# Substitutions in a minibinder for a bacterial bAvd-like protein

## How does the starting design sit on its target?

The starting design is a 63-residue helical minibinder that lies against a largely helical surface of a bacterial bAvd-like domain-containing protein.

Target sequence: MALYYDLPVYRDTYALVLMLFKFTKEFPKEFKYSLAENMRRDALVLVRAIYRANKAENKQRELEDFMDGFELLKLEIRLCVDMKLLPMRKQAQLSALMGRIGRQVTGWKKANR

Starting binder sequence: MDDEFEELFEDDHELAKGMAKLSKKNGLSDEEARDIVETISGNPELALLGKIFSYFFFEGEDQ

Structure prediction before any mutation:
Amino acid sequence: MALYYDLPVYRDTYALVLMLFKFTKEFPKEFKYSLAENMRRDALVLVRAIYRANKAENKQRELEDFMDGFELLKLEIRLCVDMKLLPMRKQAQLSALMGRIGRQVTGWKKANR
Amino acid sequence: MDDEFEELFEDDHELAKGMAKLSKKNGLSDEEARDIVETISGNPELALLGKIFSYFFFEGEDQ
């Protein structure tokens, strides 16, 4: 069986999950069980979408679901920045990683049209 | 278990196994792994994934 967790896009998406768990750990209580939990859930859903896309014969649906969730996560991160929950350094790290993930998924989607 | 649960369990099982392997490769601590499990345990969509991840991550440590 192919080792899906060796895929660059899977490894980068999982790194994003770990980064978000780390960065949201110190959120104030009023955001910990709402915004932070939603972001963590949404990032894990992205990892599952990559796994399903790798298995699927027709990958377009799974990759479209990925992109929808990816845009939601971007909005949630922007909200964190606007609410002063994330400093600029952490936003920059997230943006760099998410940019790489987005290019990988877009290329994957094009290759499987 | 019904057919729908078994299908979700199989997908989550393989995914959780890979997550546990990658987490160990990245040097994730037991505390960080418990944080992942604890944070998502209240989310019904992800609760099964969290339980299986916990099993693979911590059981591997016992062997």

The binder's first helix runs across the target's Tyr4, Tyr5, Tyr10, Tyr14 and Tyr51. A loop passes the target's Leu18, and the second helix meets its Phe21, Arg40 and Leu44. Acidic binder residues pair with the target's Lys25, Arg48 and Lys55.

Every structure and outcome described here is computed, and none is measured. Each trial makes one substitution in the template, the best design so far, and is compared with it.

## Leu28→Met

What does methionine do at position 28 of the binder's loop?

Predicted affinity is essentially unchanged, so the template stays. Both side chains rest against the target's Leu18, and one medium-sized hydrophobic residue apparently stands in for the other.

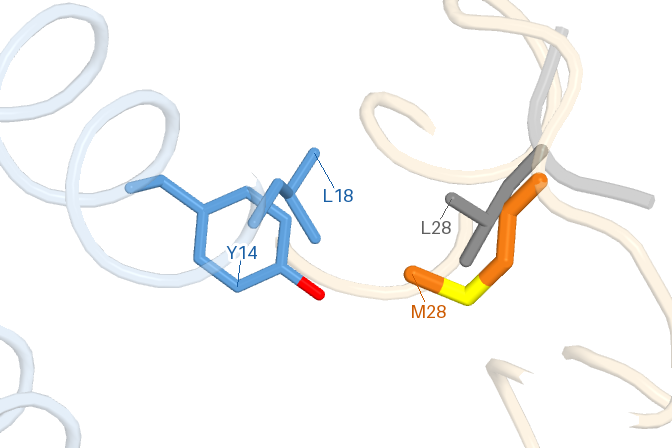
Leu28→Met beside the target's Tyr14 and Leu18, with the old side chain gray, the new one orange and target residues blue. In every panel, a dashed line is a polar contact in that particular model; the description keeps to bonds found in a majority of the models.

## Lys25→Asn

What happens when the binder's first helix loses the charge at position 25?

The predicted effect is neutral, and lysine is retained. It sits near the target's like-charged Arg11, whereas asparagine has no lasting contact. Any repulsion there seems to cost little.

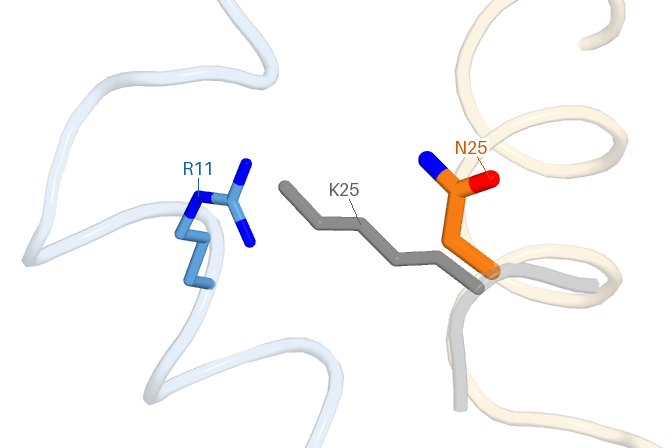
Lys25→Asn with the target's Arg11.

## Leu28→Lys

How does lysine fare at loop position 28?

It is expected to hurt and is dropped. The variant cannot be placed reliably on the target, but a charged side chain is plausibly a poor replacement for leucine against the target's nonpolar Leu18.

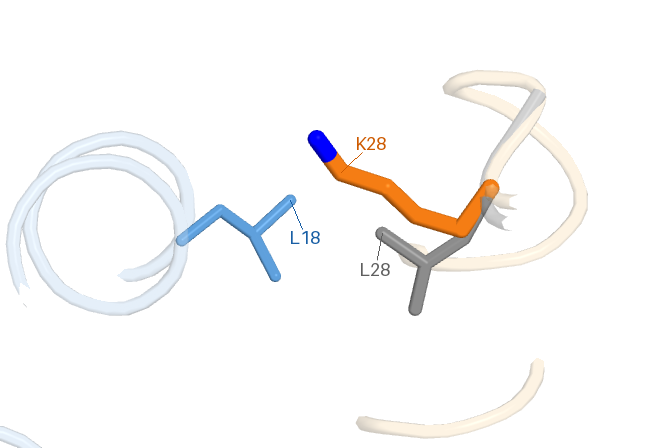
Leu28→Lys overlaid on the template's pose, with the target's Leu18.

## Met19→Val

What follows from putting valine at position 19 in the first helix?

Predicted affinity falls, so Met19 stays. Methionine lies against the target's Tyr14, while valine's contacts are unknown because the modelled complex is uncertain. Short and branched near the backbone, valine may lack the reach or suit the helix less well.

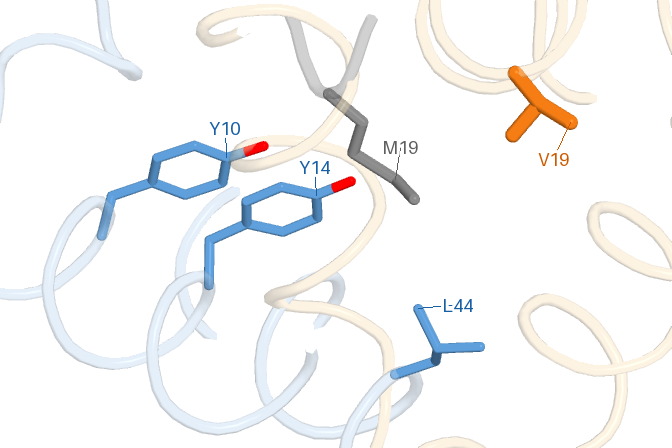
Met19→Val overlaid on the template's pose, with the target's Tyr10, Tyr14 and Leu44.

## Gly42→Pro

How does proline affect the end of the second helix?

It makes no appreciable predicted difference and is not adopted. Glycine only grazes the target's Glu37, and proline makes no consistent contact, so the interface has little to lose.

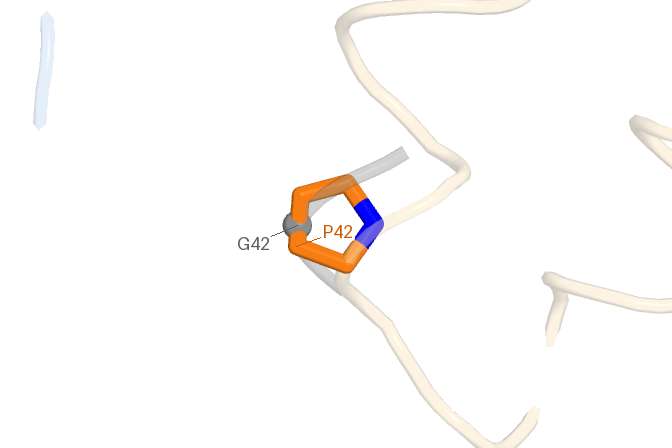
Gly42→Pro, with no target residue close enough to be drawn.

## Leu15→Trp

What does a large aromatic ring do at position 15 in the first helix?

The predicted effect is negative, and leucine remains. It nestles among the target's Tyr4, Tyr10, Arg48 and Tyr51, with a backbone hydrogen bond to Tyr4. Tryptophan may be too bulky for that space, though its binding arrangement is unresolved.

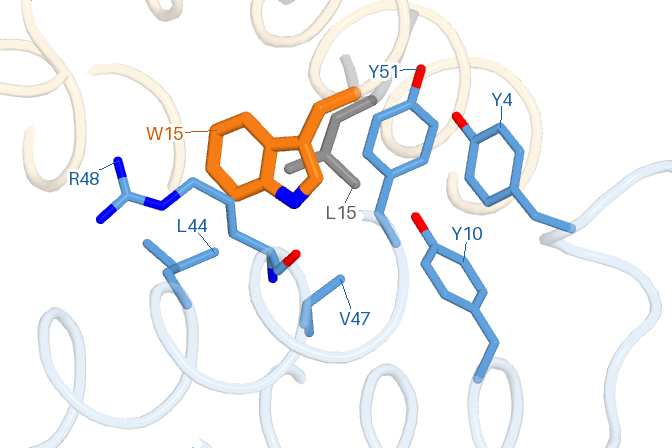
Leu15→Trp among the target's Tyr4, Tyr10, Arg48 and Tyr51.

## Leu28→Trp

And how does tryptophan do at loop position 28?

It is expected to hurt, leaving the template unchanged. No dependable model shows what replaces leucine's contact with the target's Leu18. With methionine tolerated and lysine disfavored, the site seems to prefer a nonpolar side chain of moderate size.

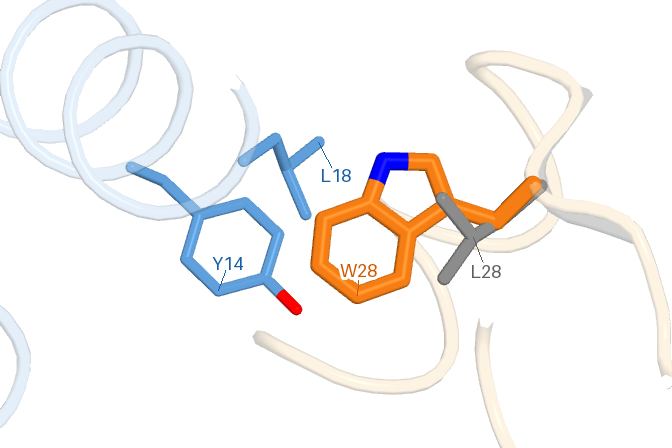
Leu28→Trp overlaid on the template's pose, with the target's Tyr14 and Leu18.

## Glu14→Ile

What comes of making position 14 in the first helix hydrophobic?

Predicted affinity holds steady, and Glu14 stays. Isoleucine keeps the backbone hydrogen bond to the target's Tyr4 and the contact with Tyr51, and also leans against Tyr4. The binder's Asp11 gains a hydrogen bond to Tyr51, while its Leu46 leaves the target's Arg41. These shifts may cancel out.

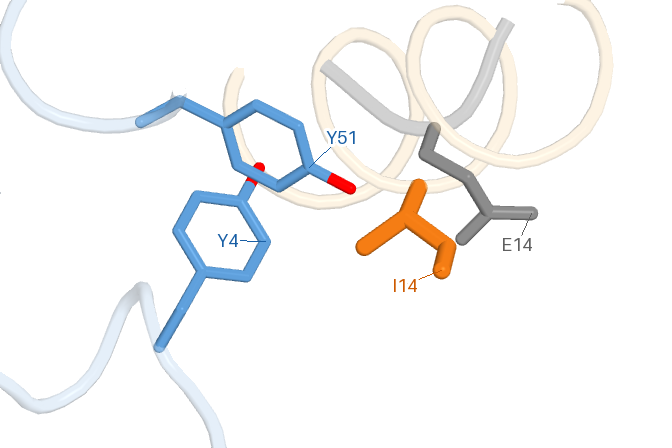
Glu14→Ile with the target's Tyr4 and Tyr51.

## Met19→Ile

How does isoleucine compare with methionine at position 19?

The predicted effect is negative, so it is discarded. Its placement is too uncertain to show whether contact with the target's Tyr14 survives. Isoleucine branches near the backbone as valine does, suggesting that methionine's long, flexible chain fits better.

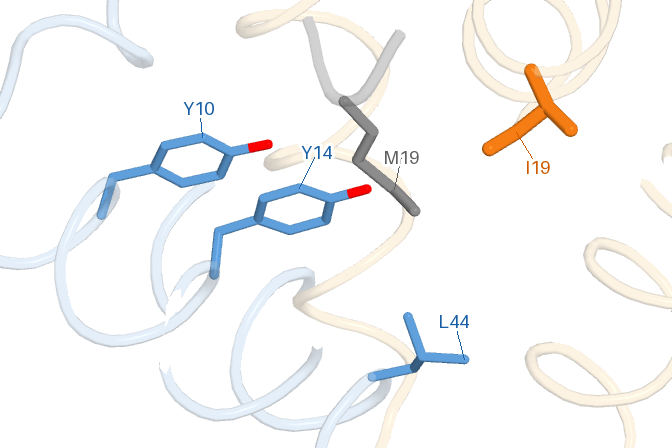
Met19→Ile overlaid on the template's pose, with the target's Tyr10, Tyr14 and Leu44.

## Asp11→Glu

What does lengthening the acid at position 11 in the first helix do?

Predicted affinity rises, and this variant becomes the template. Aspartate touches the target's Tyr51 and forms a salt bridge with Lys55. Glutamate keeps Tyr51 but lies against Arg52 and pairs with it instead. The extra carbon probably lets it combine close packing with charge pairing.

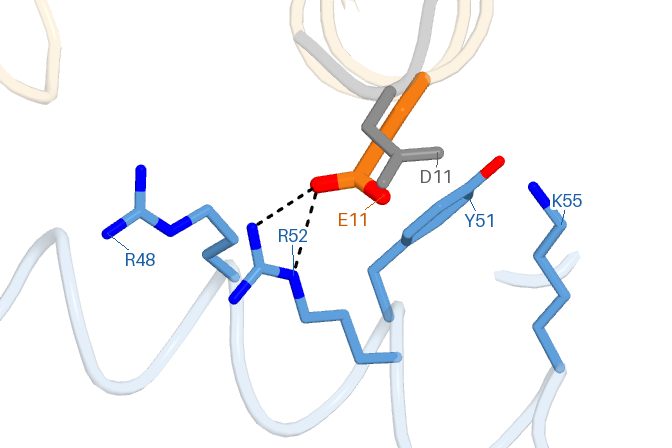
Asp11→Glu with the target's Arg48, Tyr51, Arg52 and Lys55.

## Glu32→Ile

What is the effect of isoleucine at position 32 in the second helix?

Predicted affinity falls sharply, and glutamate is kept. Glu32 has no persistent target contact and the variant has no trustworthy placement, so the contacts do not explain the loss.

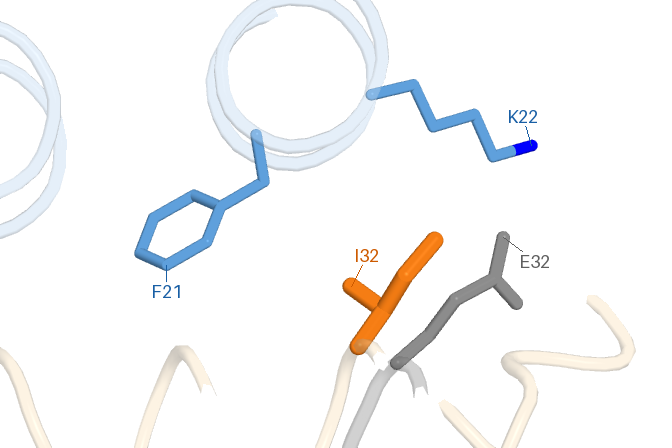
Glu32→Ile with the target's Phe21 and Lys22.

## Gly42→Arg

What does arginine do at the end of the second helix?

The predicted effect is positive, and Arg42 joins Glu11 in the template. Glycine has no stable contact here, whereas arginine reaches the target's Tyr33 and forms a salt bridge with Glu37. The binder's Asn43 also gains a hydrogen bond to Glu37. These additions apparently outweigh the like charge of the target's nearby Arg40.

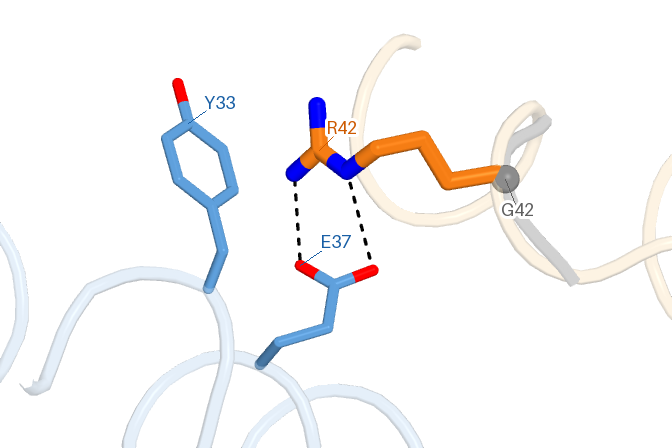
Gly42→Arg with the target's Tyr33 and Glu37.

## Leu49→Pro

How does the third helix respond to proline at position 49?

The substitution is expected to hurt badly and is rejected. Neither residue holds a target contact, but the interface shifts. The binder's Glu11, Leu46 and their surroundings rearrange: Glu11 gains a backbone hydrogen bond to the target's Tyr51, and Leu46 engages the target's Val45 and Arg48. Meanwhile, the binder's Glu11, Ile40 and Arg42 lose their packing against the target's Arg52, Leu44 and Tyr33, respectively. Proline may distort the helix and so displace other residues.

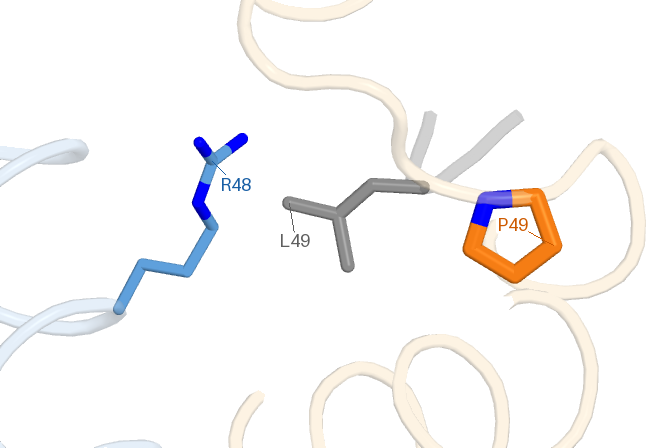
Leu49→Pro with the target's Arg48.

## Lys21→Arg

What comes of exchanging basic residues at position 21 in the first helix?

The predicted effect is negligible, so Lys21 remains. Either long side chain lies against the target's Tyr5, and they appear to serve equally well.

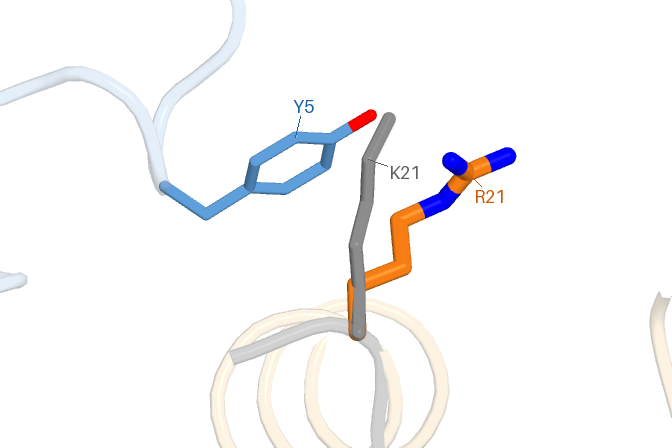
Lys21→Arg with the target's Tyr5.

## Glu31→Gln

What happens when position 31 in the second helix becomes neutral?

Predicted affinity falls, and Glu31 is retained. Glutamate forms a salt bridge with the target's Lys25, while glutamine finds no steady partner. Since the two are similar in size, the charge is probably what matters.

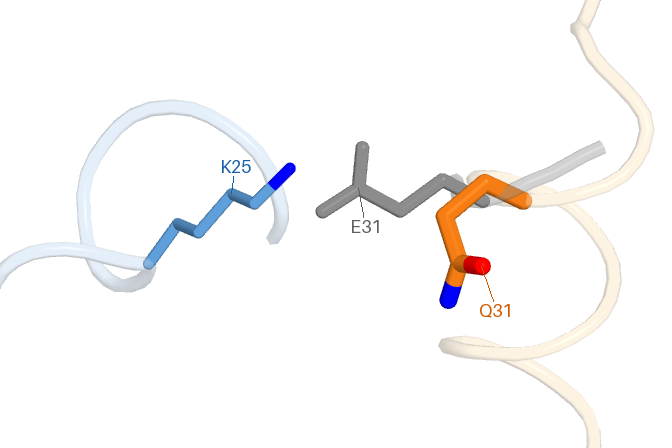
Glu31→Gln with the target's Lys25.

## Glu11→Tyr

How does an aromatic residue fare at position 11?

It is expected to hurt, so Glu11 stays. Tyrosine touches the target's Tyr51, Arg52 and Lys55 but gives up the salt bridge to Arg52. The binder's Met19 also loses a backbone hydrogen bond to the target's Tyr14. Broader contact seems not to replace an acid in this basic patch.

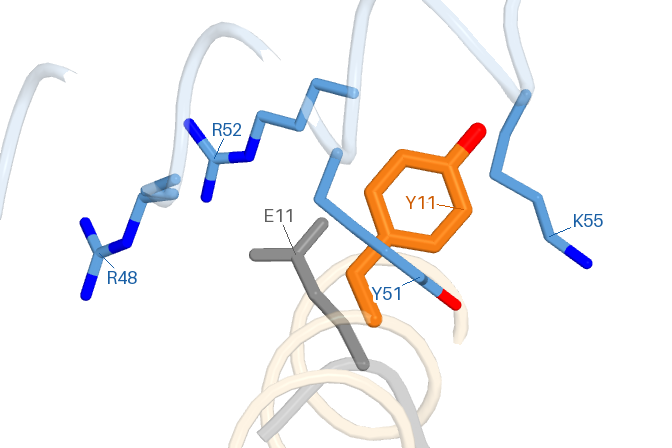
Glu11→Tyr with the target's Arg48, Tyr51, Arg52 and Lys55.

## Glu11→Asn

What about a short, neutral amide at position 11?

The predicted effect is negative, and the template stands. Asparagine keeps the target's Tyr51 and hydrogen-bonds to Lys55, but loses Arg52. The binder's Glu14 gains a hydrogen bond to Tyr51 and a salt bridge to Lys55, while its Leu22 leaves the target's Arg11. Of the residues tried at position 11, only glutamate pairs with Arg52, which may explain its advantage.

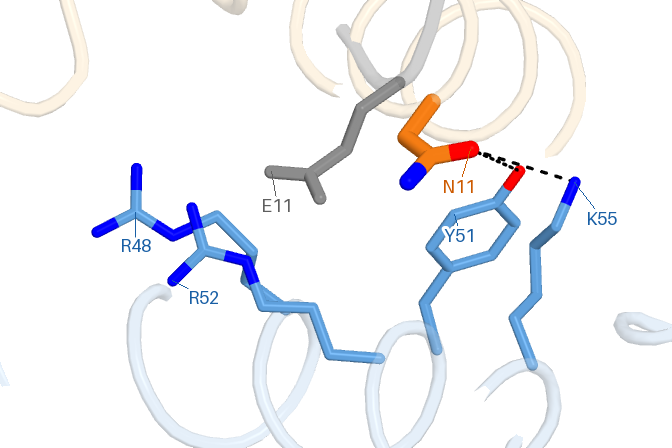
Glu11→Asn with the target's Arg48, Tyr51, Arg52 and Lys55.

## Ile40→Leu

What does moving the side-chain branch at position 40 in the second helix do?

Predicted affinity rises substantially, and Leu40 enters the template. Both isomers touch the target's Leu44. With leucine, the binder's Thr39 also reaches Leu44 and hydrogen-bonds to the target's Glu37, while the binder's Leu46 loses contact with Leu44. Leucine favors helices more than isoleucine does and may seat this one better, though the contacts only partly explain so large a gain.

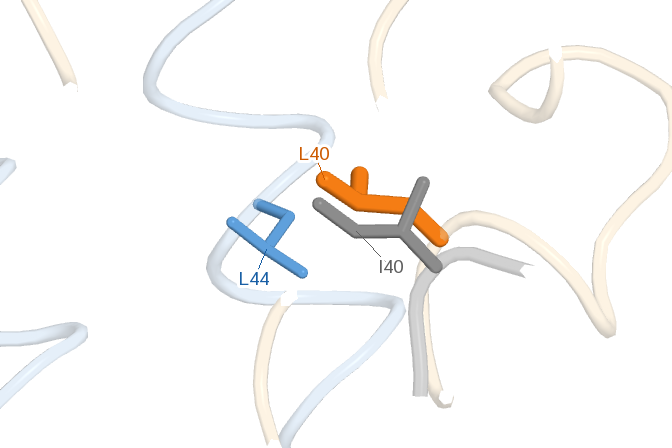
Ile40→Leu with the target's Leu44.

## Which design comes out best?

The best design carries Asp11→Glu, Gly42→Arg and Ile40→Leu. It is predicted to bind far better than the starting design, and its interface is modelled with confidence.

Final binder sequence: MDDEFEELFEEDHELAKGMAKLSKKNGLSDEEARDIVETLSRNPELALLGKIFSYFFFEGEDQ

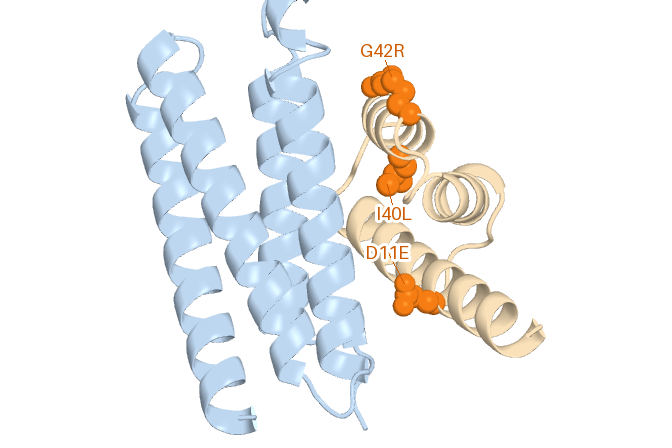
The final complex, with the target pale blue, the binder pale orange and side chains that differ from the start as orange spheres.

## What does this target want from a binder?

The predictions favor a nonpolar center of moderately sized side chains. The binder's Leu15 sits among the target's tyrosines, its Met19 and Leu22 meet Tyr14, and its Ile36 and Thr39 cover Phe21. Leucine or methionine suits position 28, opposite the target's Leu18, and leucine is preferred to isoleucine at 40, opposite Leu44.

Around that center, they favor complementary charges with enough reach: glutamate at binder position 11 for the target's Arg52, glutamate at 31 for its Lys25, and arginine at 42 for its Glu37 and Tyr33. Binder positions 14, 21 and 25 tolerate the substitutions tried.

They disfavor tryptophan at binder positions 15 and 28, lysine at 28, valine or isoleucine at 19, and uncharged replacements at 11 and 31. Isoleucine at 32 and proline at 49 are strongly disfavored, even though the residues they replace make no lasting contact with the target.